The target was a cysteine hydrolase from Pseudonocardiaceae. Its binding site combined a largely hydrophobic face of the N-terminal helix with neighbouring helices and loops bearing several charged side chains.

Target sequence: MSSAESVEAAMARLLAGLGSGRRHGPGRRPAVVVVDLQRHFVDADPGASPTVAATAELLDHARRTGIPVFLVRIGFDDLADVDPAWAARFDLSPLLRGAPGTELDPRIGPRDGDVVVDKRHASAFAGTDLAARLSEADVDTVLLCGMTTSGCVRATAVDAASLGLRVEIVRQCVADPRPLSGPVALADLADRYADVISIGEAVSLVRAGHLG

The starting design was a 76-residue minibinder that met this site with two helices and a C-terminal loop.

Starting sequence: GPHEPSPDYQELHSALEDAAEQYERMIRRRRERAGGHMSKRQAVTLQEYQDDYALAMRIIRRIEAGERIDPRDYMH

Modelled complex:
């Protein structure tokens, strides 16, 4: 077990001892939402390649069964659009629209039928039409994938939960280059906002949602 | 109760030590490669790793001192 998996597991067990961390469970109408599996982020984190491969596997199942697929990517038309807090901390010019780093990893897509959502904030919901698209598709459950676990994935999960969606974070399909912050965020999300599930469980939900 | 017996705290302690060692290597590599000239992104990343390392060590020290750990103290 990696150190990140061990931190997550140990924190989850301590939370369970406090009476926290109960799963809410999925609904019957899932979509897959993939956050920021873009060349810039994947190339910078060697540990992300297994996550991209696992996410591609889940997407193949979703596409074959007709489960909606939403591919979210961060990018900017102008650096003046960058949140002031991020502008103070980061050079985001590699994420200007048209830069090669903004492209989705080719293993992810897009493929025919996928919906691409462009965002400018950490949450996939902030300033986008994702909530409206999920509602129009009658989605009640988000199978959440992407990077980073402590960043955009976390922000997206919290917003999805606030909108009344059931959030199922797919453990093999999230990545974070920070060995402490990633698993701590995952344990925190599991305590109050989301379920953390295996890719096997995610594939089962995709198959069950097709039949529902 | 189960919070004070060894298994859960020993597992967390060991995992945090492994994470701290990873951070030490990551911090050292970035300092050596920078040669005194860090980009804004590189400096932010180094600071993030330093903060994460300090947090890991703080939790390790509390476990070693026999303190109870409430994970919620370290979550947002």

All complexes were modelled, and the binding outcomes drawn from them were predictions rather than measurements. Each variant was made from, and compared with, the current lead, meaning the best design up to that point.

Q22L, in the binder's first helix, underperformed the starting design by a wide margin in silico. Gln22 had hydrogen-bonded to target Ser3 and rested against target Pro179, whereas the variant could not be placed reliably on the target. Leucine cannot form that hydrogen bond, and the loss of polarity may have been responsible.

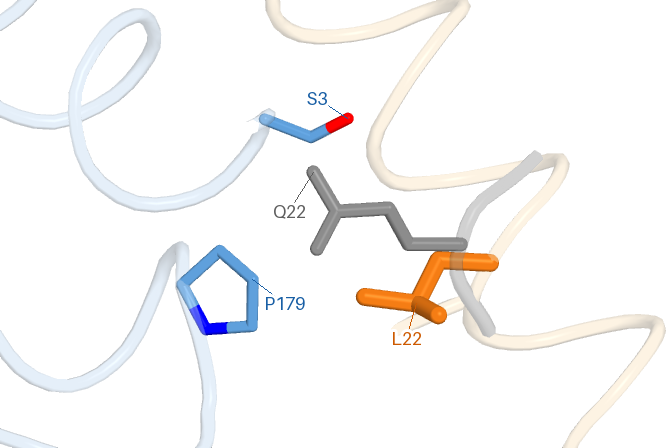
Q22L beside target Ser3 and Pro179, with the old side chain in gray, the new one in orange and target residues in blue. Dashes in these pictures mark polar contacts in a single prediction; the discussion ignores those that don't recur across predictions.

E48K, in the second helix, was expected to reduce affinity sharply. Binder Glu48 had lain against target Arg178, and with lysine no dependable binding mode emerged. Reversing the charge beside an arginine probably turned attraction into repulsion.

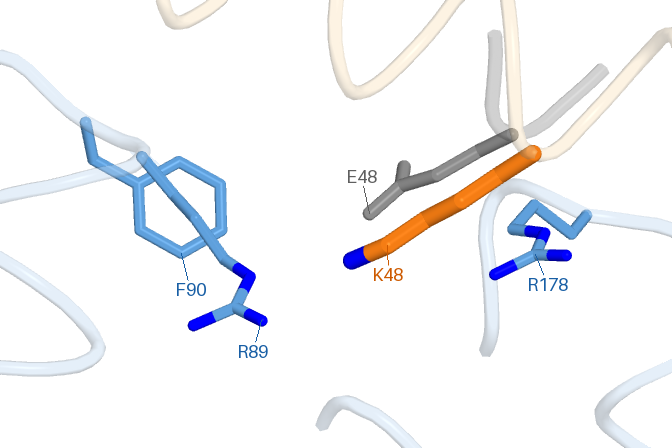
E48K with target Arg89, Phe90 and Arg178.

R41N, also in the second helix, far outperformed the starting design in silico and became the current lead. Arginine had leaned on target Phe90; asparagine instead contacted target Asp91 and hydrogen-bonded to its backbone. Binder Lys40 now met target Phe90, and binder Leu12 reached target Met11. The short, neutral amide apparently suited the exposed backbone of this target loop.

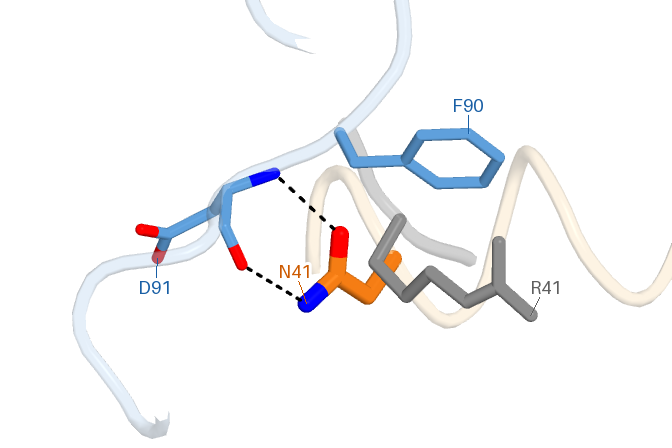
R41N next to target Phe90 and Asp91.

D70N, in the binder's C-terminal loop, was expected to enhance affinity and was carried forward. Both side chains only grazed target Leu18, although binder Asp52 gained contact with target Leu180. The local contacts did not explain the gain, but a neutral residue may have been easier to accommodate near a hydrophobic surface.

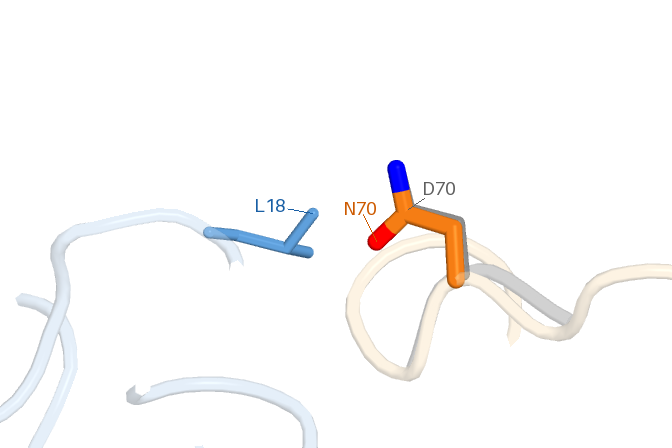
D70N near target Leu18.

In the same loop, R72I fell far short of the current lead, now R41N/D70N, in silico. Isoleucine preserved the contact with target Leu15 but forfeited the salt bridge to target Asp191, and the bridge from binder Asp8 to target Arg13 also disappeared. These losses seemingly outweighed any relief from removing a positive charge near target Arg192.

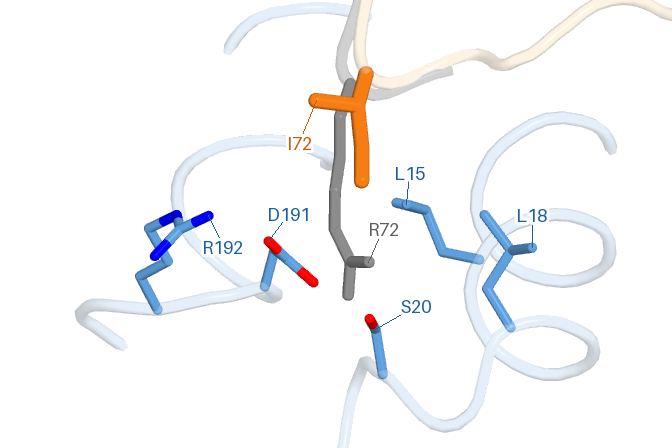
R72I among target Leu15, Leu18, Ser20, Asp191 and Arg192.

For D52Y, in the second helix, a large reduction in affinity was predicted. Binder Asp52 had engaged three target residues, forming a salt bridge with Arg178, hydrogen-bonding to Ser181 and touching Leu180. The variant gave no trustworthy complex, plausibly because a bulky, uncharged ring could not reproduce this compact polar network.

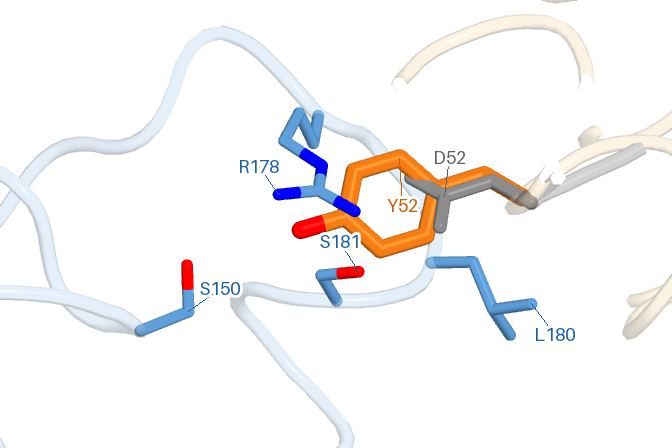
D52Y laid onto the earlier design's pose, with target Ser150, Arg178, Leu180 and Ser181.

Y9I, in the first helix, left predicted affinity essentially unchanged and was not retained. Tyrosine and isoleucine both lay against target Leu14, suggesting that this hydrophobic contact did not require an aromatic ring.

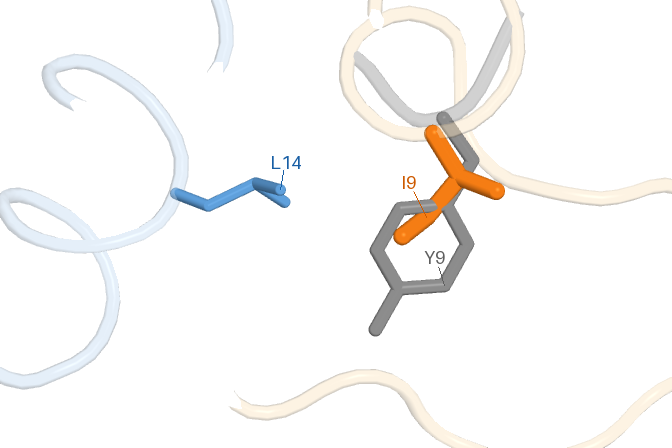
Y9I beside target Leu14.

A19I, further along that helix, outperformed the current lead in silico and was kept. Alanine had scarcely reached target Ser3, whereas isoleucine fitted against target Ser3, Val7, Pro179 and Leu180. Nearby contacts shifted: binder Leu12 replaced binder Ala15 against target Val7, and binder Gln22 lost its hydrogen bond to target Ser3. The branched side chain probably filled a gap between the target's N-terminal helix and the segment around Pro179.

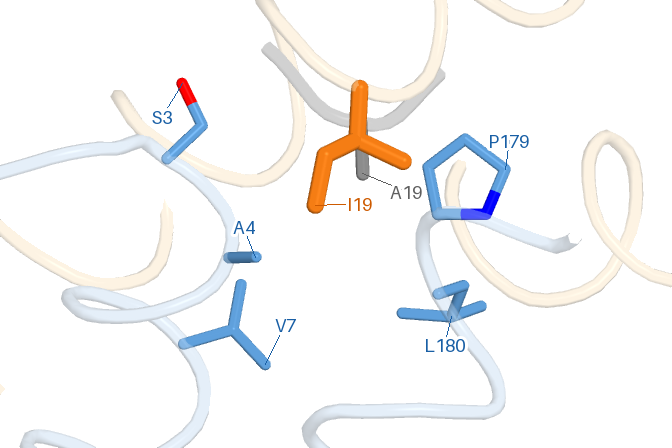
A19I with target Ser3, Ala4, Val7, Pro179 and Leu180.

I19W, made from the resulting A19I/R41N/D70N design, was expected to reduce affinity greatly. Tryptophan still touched target Ser3, Pro179 and Leu180 but not Val7, and binder Asp8 lost its salt bridge to target Arg13. Taken with the alanine result, this suggested a space of limited size that isoleucine filled and an indole ring overfilled.

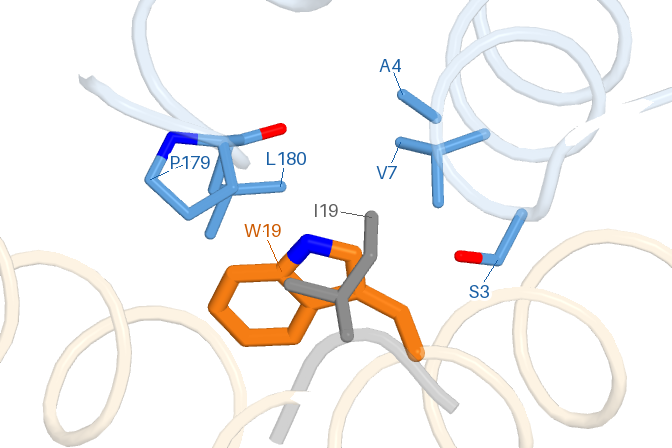
I19W with target Ser3, Ala4, Val7, Pro179 and Leu180.

Q22E performed on a par with the current lead in silico and was set aside. Glutamate, similar to glutamine in shape, maintained the contact with target Pro179, and its charge brought no evident benefit.

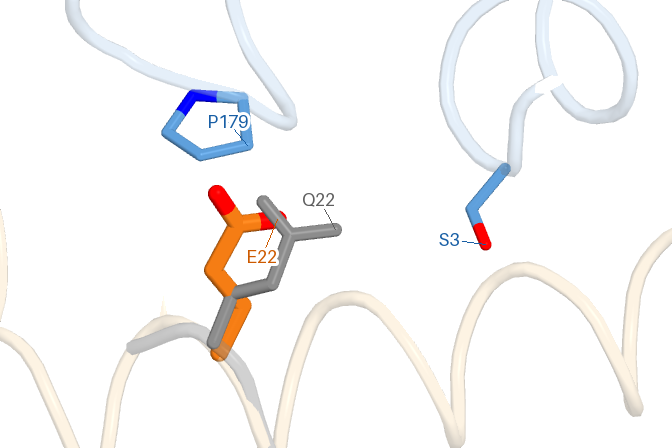
Q22E near target Ser3 and Pro179.

E11F, in the first helix, markedly underperformed in silico. Binder Glu11 had contacted target Ser6 and formed a salt bridge with target Arg13; phenylalanine lay against target Ala10 and Arg13 instead. Binder Lys40 also lost a hydrogen bond to the backbone of target Ala88. Nonpolar contact appeared to be a poor substitute for the charge pair.

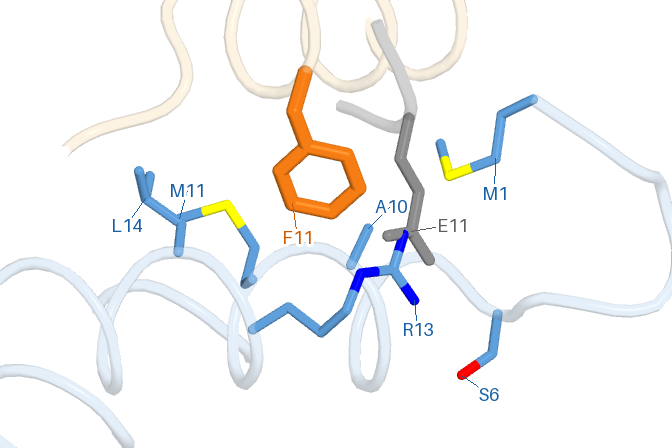
E11F among target Met1, Ser6, Ala10, Met11, Arg13 and Leu14.

A54E, in the second helix, had no appreciable effect on predicted affinity and was not adopted. Neither residue made lasting contact with the target, which probably explained why the added charge was tolerated.

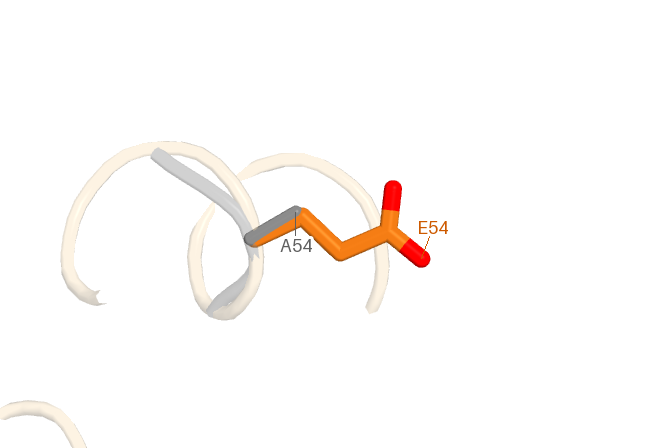
A54E, with no target residue close enough to be drawn.

At the binder's C-terminus, H76Q roughly matched the current lead in silico and did not replace it. Histidine and glutamine each only brushed target Arg154 and Asp188, so this side chain seemed to contribute little.

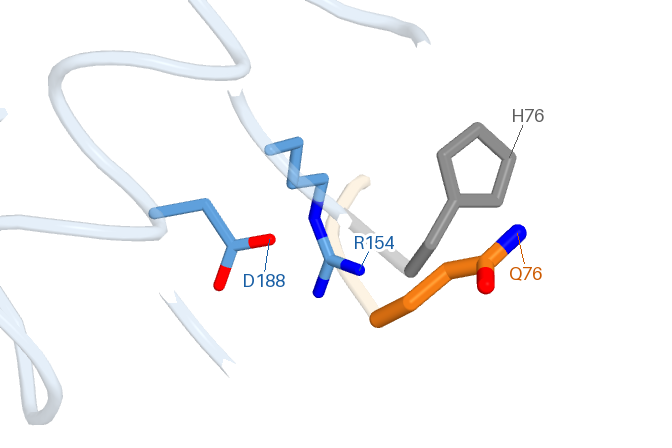
H76Q near target Arg154 and Asp188.

A56F, in the second helix, was expected to lower affinity substantially. Phenylalanine made fuller contact with target Leu180 than alanine had, but binder Asp8 separated from target Arg13, and binder Glu11 from target Ser6. Accommodating the ring may have shifted the binder at the expense of its first helix.

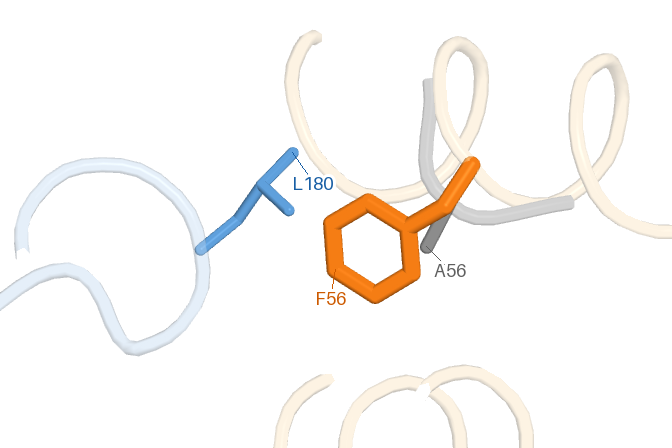
A56F beside target Leu180.

With Q22K, predicted affinity stayed about the same, and the current lead stood. Lysine met target Pro179 just as glutamine had. The position thus accepted polar residues of either charge, suggesting that polarity was what leucine had lacked, although leucine was tested in the starting design, where Gln22 still bonded to target Ser3.

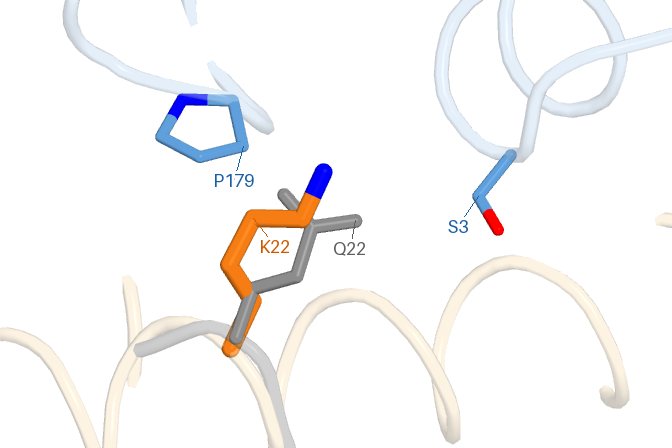
Q22K near target Ser3 and Pro179.

L55M, in the second helix, was effectively neutral in silico and was not carried forward. Methionine reproduced leucine's contact with target Leu180, consistent with an exchange between hydrophobic side chains of similar size.

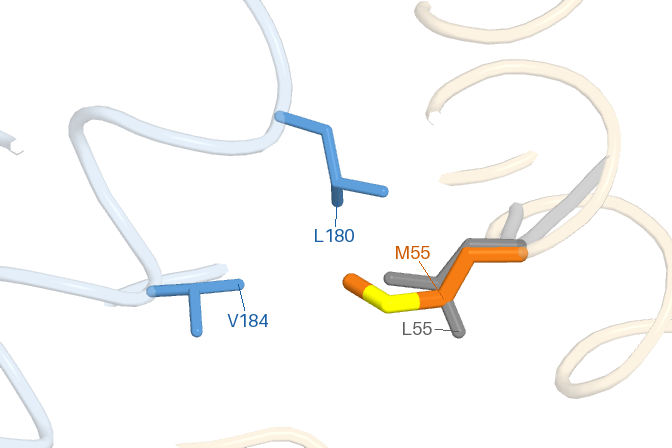
L55M with target Leu180 and Val184.

L16D, in the first helix, underperformed severely in silico. Binder Leu16 had sat against target Val7, and the variant had no convincing bound arrangement. Burying a carboxylate against valine would strip it of water without supplying a polar partner, a likely cause of the decline.

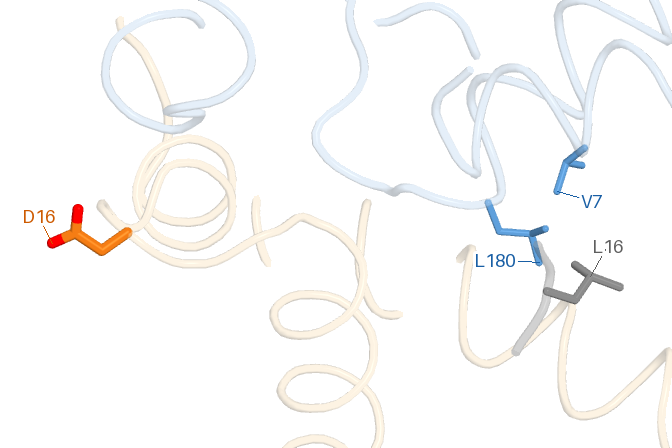
L16D laid onto the earlier design's pose, with target Val7 and Leu180.

Y23R, in the same helix, was predicted to reduce affinity steeply. Binder Tyr23 had covered target Pro179 and Leu180 while hydrogen-bonding to the Leu180 backbone; with arginine, the binder's placement became uncertain. Arginine presumably could not replace the ring's fit, and it would have brought positive charge near target Arg178.

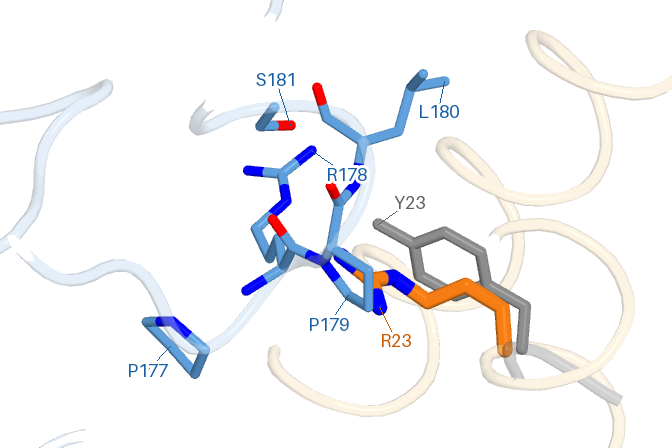
Y23R laid onto the earlier design's pose, with target Pro177, Arg178, Pro179, Leu180 and Ser181.

The best design overall was A19I/R41N/D70N, which far outperformed the starting design in silico and had a confidently modelled interface.

Final sequence: GPHEPSPDYQELHSALEDIAEQYERMIRRRRERAGGHMSKNQAVTLQEYQDDYALAMRIIRRIEAGERINPRDYMH

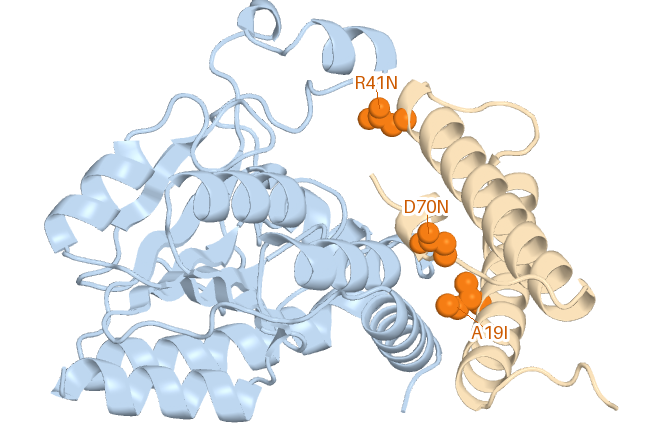
The whole final complex, with the target in pale blue, the binder in pale orange and side chains that differ from the start as orange spheres.

Against this target, the predictions favored a closely fitted hydrophobic centre over target Val7, Pro179 and Leu180. On the binder, this meant leucine at position 16, a medium-sized branched residue such as isoleucine at 19, tyrosine at 23 for both packing and a hydrogen bond to the target backbone, and leucine or methionine at 55. Around that centre they favored complementary charges: binder Asp8 and Glu11 facing target Arg13, binder Glu48 facing target Arg89 and Arg178, binder Asp52 facing target Arg178, and binder Arg72 facing target Asp191. Asparagine was preferred at binder position 41, where it reached the backbone of target Asp91, and at 70, beside target Leu18.

Binder positions 9, 54 and 76 tolerated the mutations tried, and 22 tolerated polar ones. The predictions disfavored trading salt bridges or hydrogen bonds for hydrophobic side chains, placing positive charge near target Arg178, and introducing charge into the hydrophobic centre. They also disfavored large aromatic rings at binder positions 19 and 56, where added bulk coincided with lost contacts elsewhere in the interface.